The target is a phosphate ABC transporter substrate-binding protein from Methylovulum.

Target sequence: MMFTRTALFCLTALALIPAHADEIWLVTGLDTPFKTLSHKTLENIFLRKTLLNEDGSSWIPLNLNPEHPVRQAFSEALFHRRAEALEPYWNEQYFHGLTPPYVVASEEAMLRFVSGTRGAIGYVLPCHSDARVQVVFKLPVRDDLKGQCGK

Starting binder sequence: SQEAFLAQLKKFLEVLQRYKSLKAAGDPRDEVMVDVLRKNLRFMKSKLQRYARKHGQAEKYAEKFALFND

All structures and binding outcomes here are computed predictions, not measurements from an assay.

Taken alone, the p.Val36Ala variant is predicted to bind the target far more tightly than the starting design. Position 36 lies in the binder's second helix, where valine rests against the target's Tyr102 and Phe113. Alanine touches both rings too, and the neighbouring binder residue Leu37 now reaches Tyr102 as well. A likely reading is that the branched valine holds the helix slightly off this aromatic surface, while a lone methyl group lets it settle. Alanine also tends to stabilise helices. This variant becomes the incumbent, the design on which further swaps are made.

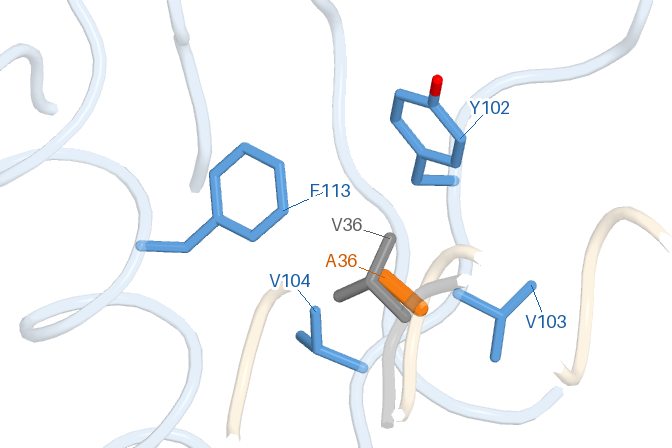
The p.Val36Ala swap, with the old side chain in gray, the new one in orange and the target's Tyr102, Val103, Val104 and Phe113 in blue. Dashes in these pictures mark polar contacts in a single prediction; a bond that most other predictions lack is treated as absent in the text.

The predicted affinity of p.Lys47Asn, set against the incumbent, comes out ahead. Further along the second helix, the binder's Lys47 hydrogen-bonds to the target's Asn91 and lies against Tyr94 and Phe95. Asparagine preserves all of this and also nestles against Asn91. Elsewhere, binder Gln8 gains a hydrogen bond to the backbone of target Tyr94, binder Lys39 gains one to target Asn65, and binder Phe43 meets target Trp90. The compact amide may allow a closer fit than the long, flexible lysine. The swap is carried forward alongside Ala36.

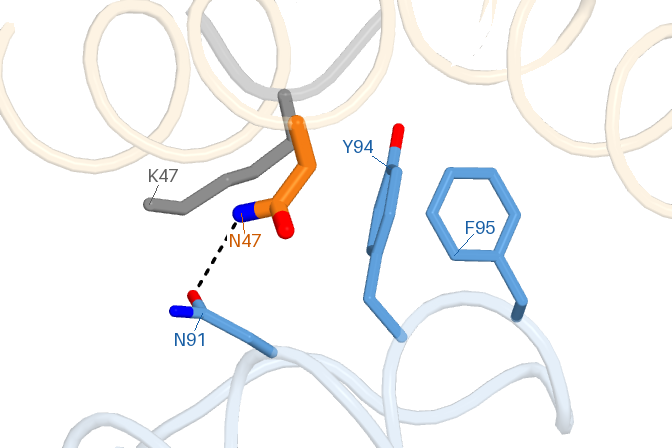
The p.Lys47Asn swap beside the target's Asn91, Tyr94 and Phe95.

With p.Arg18Ala/p.Val32Gly, the prediction is this: it binds the target far worse. In the incumbent, Arg18 on the first helix only grazes the target's Tyr102, whereas Val32 on the second sits against the target's Ala109, Arg112 and Phe113. The variant yields no reliable model of the complex. Glycine removes a hydrophobic side chain and makes a helix more flexible, so it is the likelier culprit, though the two swaps are not separated here.

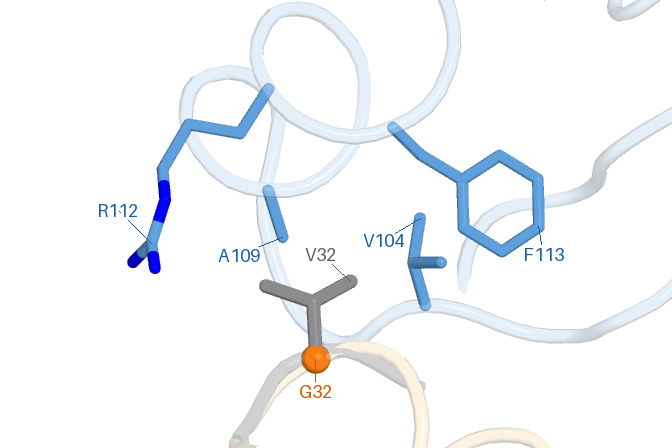
The p.Val32Gly swap, laid onto the earlier design's pose, near the target's Ala109, Arg112 and Phe113.

The p.Phe5Val mutant is expected to bind the target much less avidly than the incumbent. Phe5, in the binder's first helix, leans on the target's Phe95, and valine still touches that ring, so the contacts alone do not explain the drop. A small branched side chain may cover the ring less well, or give less support to the binder's own fold. Phe5 stays.

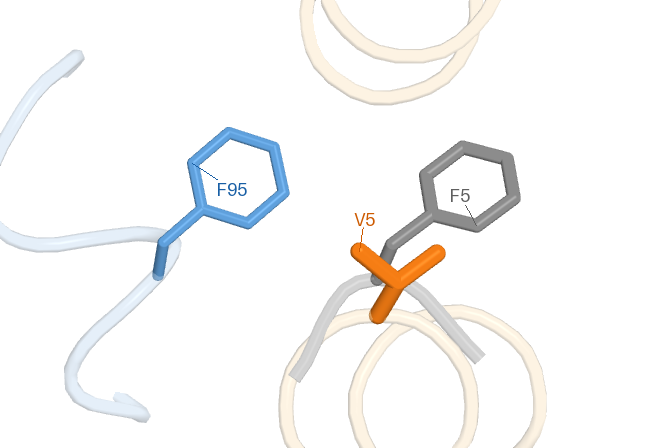
The p.Phe5Val swap next to the target's Phe95.

Next is p.Asn47Tyr/p.Arg50His, and computed affinity for the target worsens sharply. Both positions are on the binder's second helix. Asn47 hydrogen-bonds to the target's Asn91 and fits against Tyr94 and Phe95, while binder Arg50 merely brushes Asn91. The variant cannot be placed on the target with confidence. A tyrosine ring may be too large for the space the amide occupies, although the histidine could contribute. Neither swap is kept.

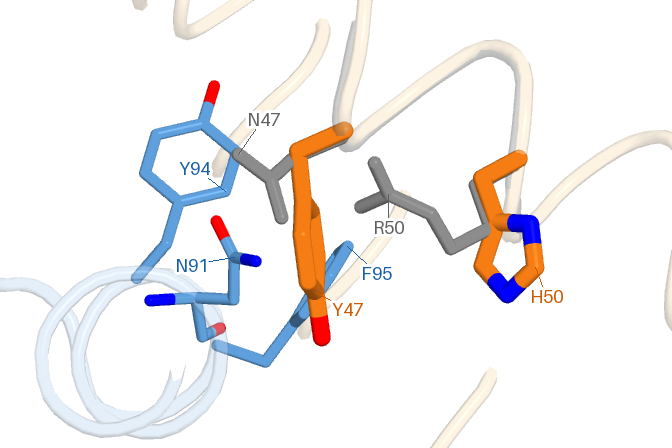
The p.Asn47Tyr/p.Arg50His swaps, laid onto the earlier design's pose, with the target's Asn91, Tyr94 and Phe95.

Modelling p.Asp35Met/p.Phe43Gln suggests far poorer binding to the target. On the binder's second helix, Asp35 makes only glancing contact with the target's Val103 and Ala105, but Phe43 lies among the target's Trp90, Tyr94 and Pro100. No dependable binding arrangement emerges for the variant. Putting a polar amide into this cluster of rings plausibly sacrifices hydrophobic contact, though a cost from the methionine cannot be excluded. The incumbent stands.

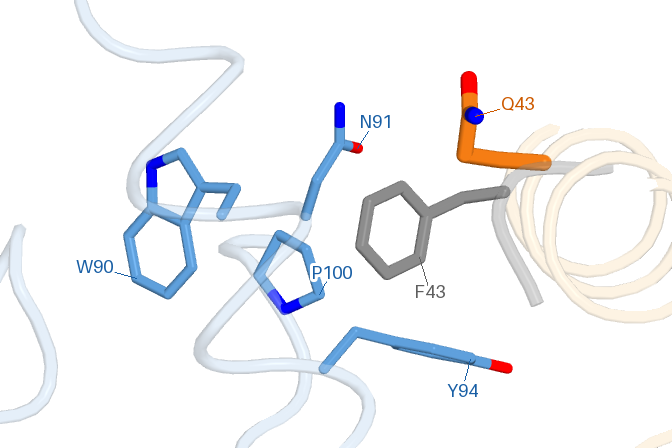
The p.Phe43Gln swap among the target's Trp90, Asn91, Tyr94 and Pro100.

On its own, p.Asn47Ser is predicted to bind less tightly than the incumbent. Serine still touches the target's Tyr94 and Phe95, but loses both the hydrogen bond and the close contact that asparagine makes with the target's Asn91. The binder's Arg50 picks up a hydrogen bond to Asn91, apparently without making up the difference. Serine is polar but seems too short for this gap, so shrinking the side chain helps only up to a point. Asn47 is retained.

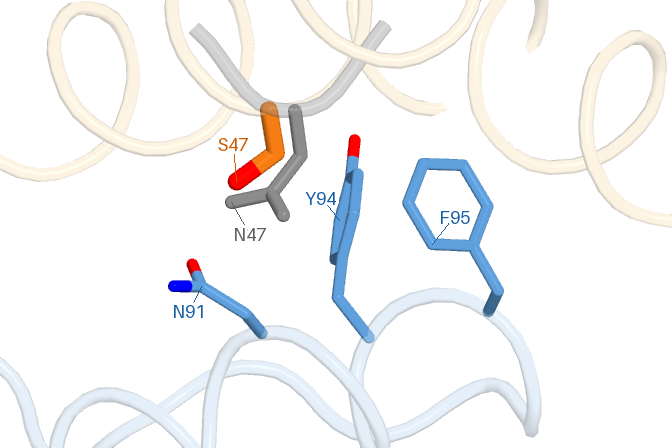
The p.Asn47Ser swap facing the target's Asn91, Tyr94 and Phe95.

The computed affinity of p.Lys39Ala/p.Asn47Lys comes out far behind the incumbent's. In the second helix, alanine at 39 gives up the hydrogen bond to the target's Asn65 and most of the contact with Val103. The restored binder Lys47 hydrogen-bonds to the target's Asn91 and even forms a salt bridge with Glu87. However, binder Ala36 and Leu37 both come away from target Tyr102, and binder Gln8 loses its bond to the backbone of target Tyr94. A new charge pair seems poor compensation for a looser fit elsewhere. Both swaps are dropped.

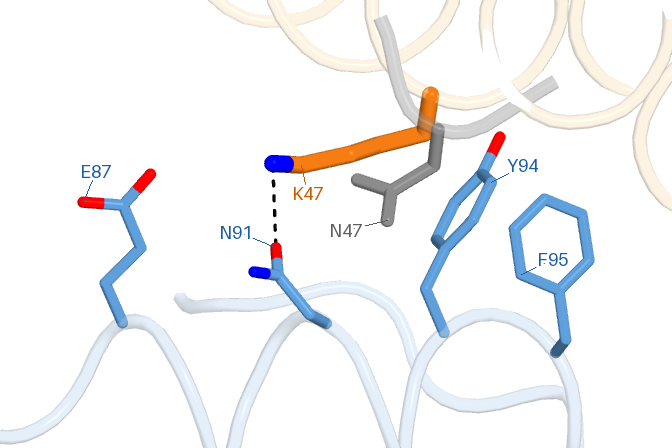
The p.Asn47Lys swap with the target's Glu87, Asn91, Tyr94 and Phe95.

For p.Leu48Tyr, the forecast is simple: it binds the target far worse. Leu48, on the binder's second helix, rests against the target's Tyr94, and with tyrosine in its place there is no trustworthy model of the complex. The longer, rigid ring and its hydroxyl may crowd the interface or disturb the way the binder's helices fit together. Leucine remains.

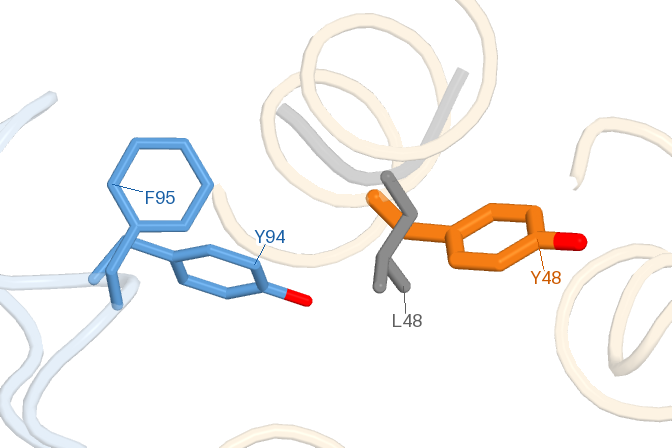
The p.Leu48Tyr swap near the target's Tyr94 and Phe95.

The p.Arg29Glu/p.Phe43Met mutant should, by prediction, bind much less avidly than the incumbent. In the binder's second helix, Arg29 has no lasting contact with the target, while Phe43 engages the target's Trp90, Tyr94 and Pro100. The variant finds no convincing position on the target. Methionine is hydrophobic but lacks a broad, flat face, which hints that shape matters at 43. The charge reversal at 29 could also do harm indirectly, and neither swap is adopted.

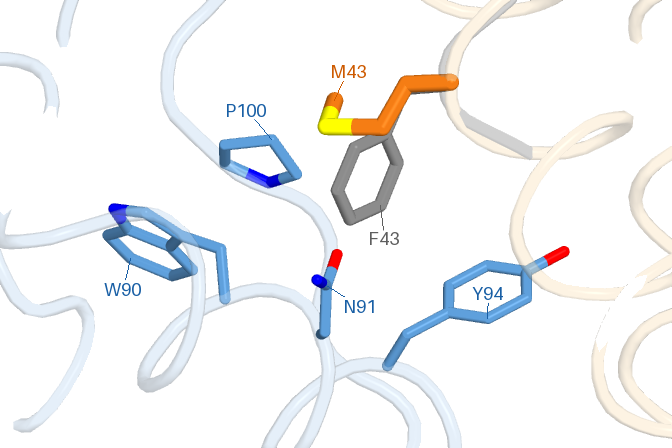
The p.Phe43Met swap, laid onto the earlier design's pose, among the target's Trp90, Tyr94 and Pro100.

Next comes p.Phe43Ile, and predicted affinity falls steeply. Here the binder's ring against the target's Trp90, Tyr94 and Pro100 is the only thing changed, and that is enough to leave the complex without a reliable model. Hydrophobicity alone is evidently insufficient. The shorter, branched isoleucine probably cannot span this patch as an aromatic ring does. The incumbent is unchanged.

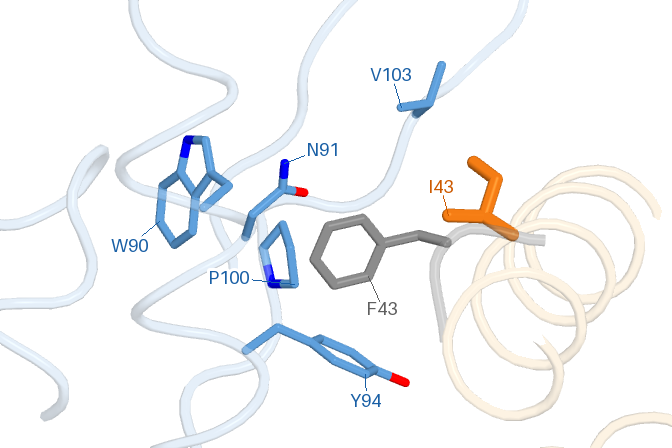
The p.Phe43Ile swap with the target's Trp90, Tyr94, Pro100 and Val103.

Modelling p.Phe43Trp/p.Met44Gln suggests better binding to the target. Tryptophan meets the same target residues as phenylalanine, Trp90, Tyr94 and Pro100, with a larger ring system. Next door on the second helix, glutamine keeps methionine's contact with the target's Tyr94, adds a hydrogen bond to it and reaches Thr99. Binder Ala4 also gains contact with target Phe95. In exchange, the hydrogen bonds from binder Gln8 to target Tyr94 and from binder Lys39 to target Asn65 drop out, and binder Asn47 sits less closely against target Asn91.

The broader aromatic face and the new polar bond may both help, but neither swap can be credited separately. Both join Ala36 and Asn47 in the new incumbent.

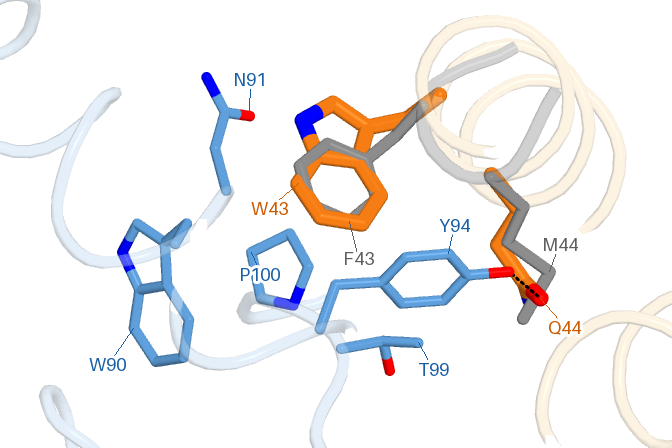
The p.Phe43Trp/p.Met44Gln swaps against the target's Trp90, Asn91, Tyr94, Thr99 and Pro100.

Taken alone, p.Asp70Glu is expected to bind about as tightly as the incumbent. This is the binder's last residue, in a loop, and neither side chain makes a persistent contact with the target. Lengthening an acidic group away from the interface gives little reason for a change, and the swap is not kept.

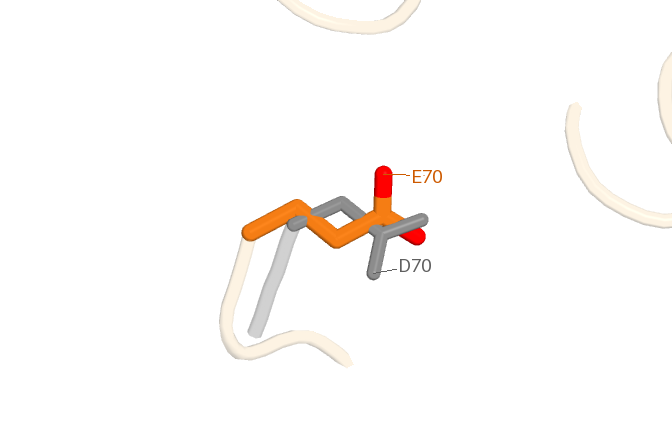
The p.Asp70Glu swap, with no target residue close enough to be drawn.

The modelled affinity of p.Val32Ile, set against the incumbent, comes out roughly even. Like valine, isoleucine lies against the target's Ala109, Arg112 and Phe113. Binder Gln8 gains contact with target Phe95, and binder Trp43 with target Thr99, without evident benefit. This site seems to accept either branched hydrophobic residue, and Val32 stays.

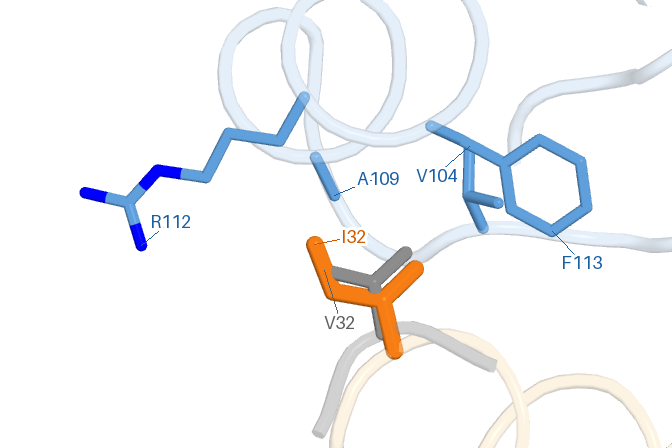
The p.Val32Ile swap beside the target's Val104, Ala109, Arg112 and Phe113.

With p.Lys39Gly, the prediction is that it binds about the same. The binder's Lys39 lies along the target's Val103, and glycine gives up that contact, while binder Asn40 gains a hydrogen bond to target Thr99. Either the lysine contributes little in this incumbent or the new bond offsets its loss. The swap is not carried forward.

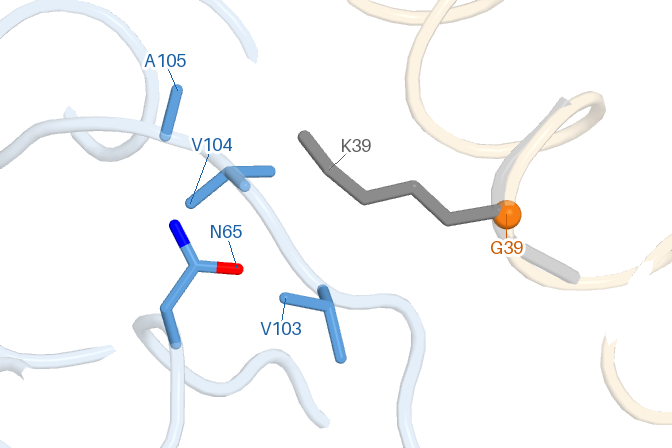
The p.Lys39Gly swap near the target's Asn65, Val103, Val104 and Ala105.

The p.Arg18Met mutant is expected to bind much as the incumbent does. Arginine on the binder's first helix only skims the target's Tyr102, and methionine makes no sustained contact. The charge appears dispensable, which strengthens the suspicion that glycine was the damaging part of p.Arg18Ala/p.Val32Gly. The incumbent keeps Arg18.

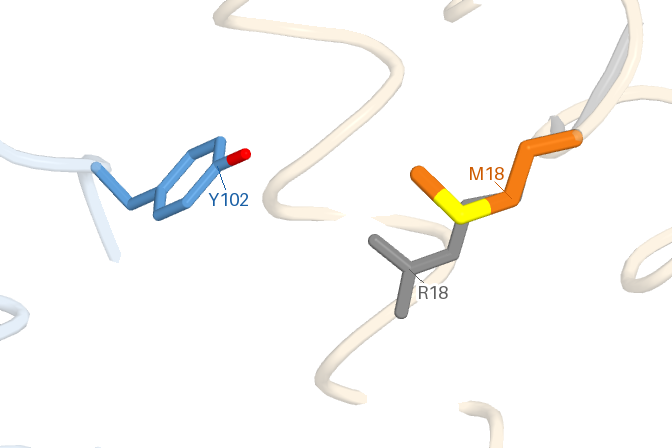
The p.Arg18Met swap and the target's Tyr102.

Next is p.Arg18Tyr/p.Lys39Ile, and computed affinity is roughly maintained. Tyrosine at 18 loses arginine's faint touch on the target's Tyr102, isoleucine at 39 takes over lysine's contact with the target's Val103, and binder Ala36 regains contact with target Phe113. Together with the single swaps at these positions, this suggests that both are peripheral and tolerate quite different chemistry. The incumbent holds.

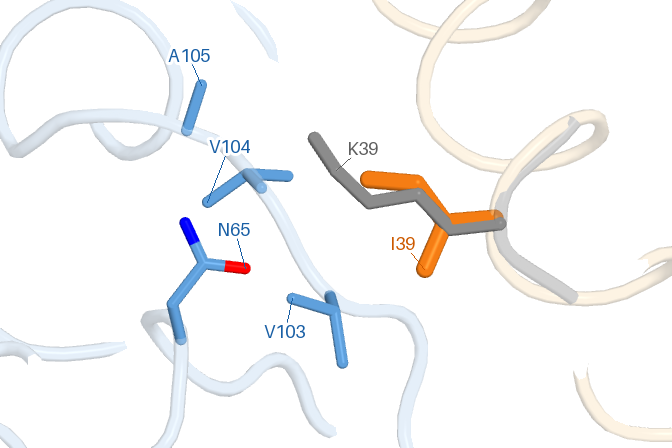
The p.Lys39Ile swap near the target's Asn65, Val103, Val104 and Ala105.

Modelling p.Asn40Gln/p.Tyr51Leu suggests much poorer binding. Both sites are on the second helix. Glutamine at 40 keeps the contact with the target's Tyr102 and adds a hydrogen bond to Thr99, while leucine at 51 touches the target's Phe95 as tyrosine does. Yet binder Ala4 parts from Phe95, and binder Gln44 loses its hydrogen bond to target Tyr94. The longer amide may disturb Gln44, one helical turn away, or leucine may be a poor substitute for a ring. The pair cannot distinguish these explanations, and neither swap is kept.

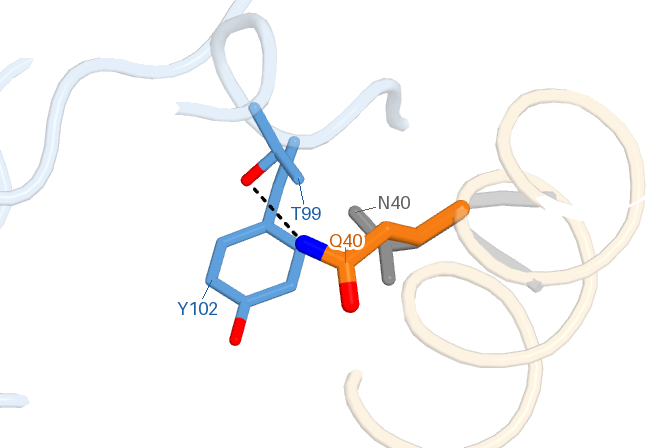
The p.Asn40Gln swap with the target's Thr99 and Tyr102.

Taken as a whole, p.Ala36Met/p.Tyr51Ile is predicted to bind far less tightly than the incumbent. Before the swaps, binder Ala36 sits against target Tyr102 and binder Tyr51 against target Phe95. Afterwards, no credible complex is obtained. Crowding by methionine would fit the earlier advantage of alanine over valine at 36, but the loss of the ring at 51 may matter as well. The incumbent stays as it is.

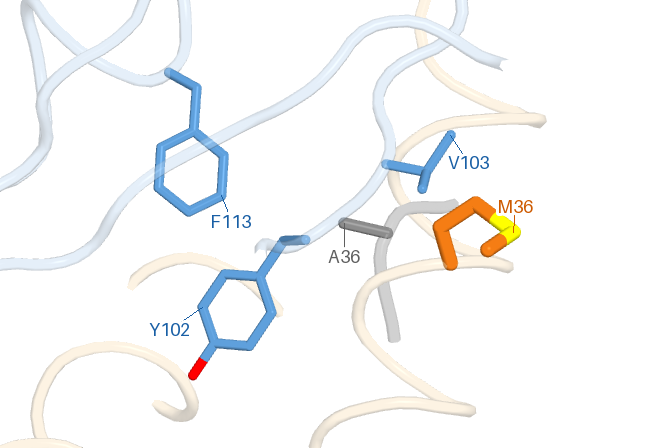
The p.Ala36Met swap facing the target's Tyr102, Val103 and Phe113.

The best design overall is p.Val36Ala/p.Phe43Trp/p.Met44Gln/p.Lys47Asn. It is predicted to bind far better than the starting design, and its interface is modelled with confidence.

Final binder sequence: SQEAFLAQLKKFLEVLQRYKSLKAAGDPRDEVMVDALRKNLRWQKSNLQRYARKHGQAEKYAEKFALFND

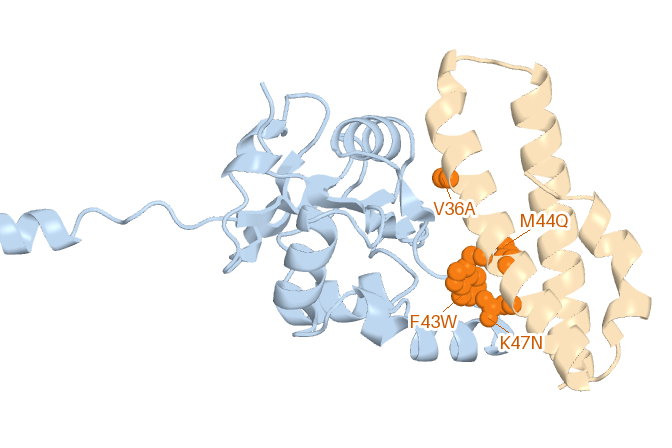
The whole final complex, with the target in pale blue, the binder in pale orange and the side chains that differ from the start as orange spheres.

The predictions favor a binder whose second helix fits closely along the target's aromatic residues, from Phe113 and Tyr102 to Trp90, Tyr94 and Phe95. At one end, binder position 32 suits valine or isoleucine, and position 36 does best with a small alanine, with binder Met33 against target Phe113 and binder Leu37 and Asn40 against target Tyr102. In the middle, position 43 calls for an aromatic ring, and the best combination tried is tryptophan there with a hydrogen-bonding glutamine at 44. Position 47 favors asparagine over both lysine and serine, although its contact with target Asn91 does not persist in the final model. Around the target's Tyr94 and Phe95, the predictions support keeping the binder's Phe5 and Leu48, and probably Tyr51, which is only changed in paired swaps. Binder Ala4 and Gln8 complete this patch, the latter with a bond to the target's Tyr94 backbone that comes and goes between models but appears in the final one.

Binder positions 18, 39 and 70 tolerate the single swaps tried without predicted gain. The changes to avoid are a non-aromatic residue at 43, valine at 5, tyrosine at 48 and added bulk at 36, along with, on the weaker evidence of paired swaps, glycine at 32 and tyrosine at 47. An extra hydrogen bond or salt bridge is not expected to help when it comes at the cost of the close fit against the target's rings.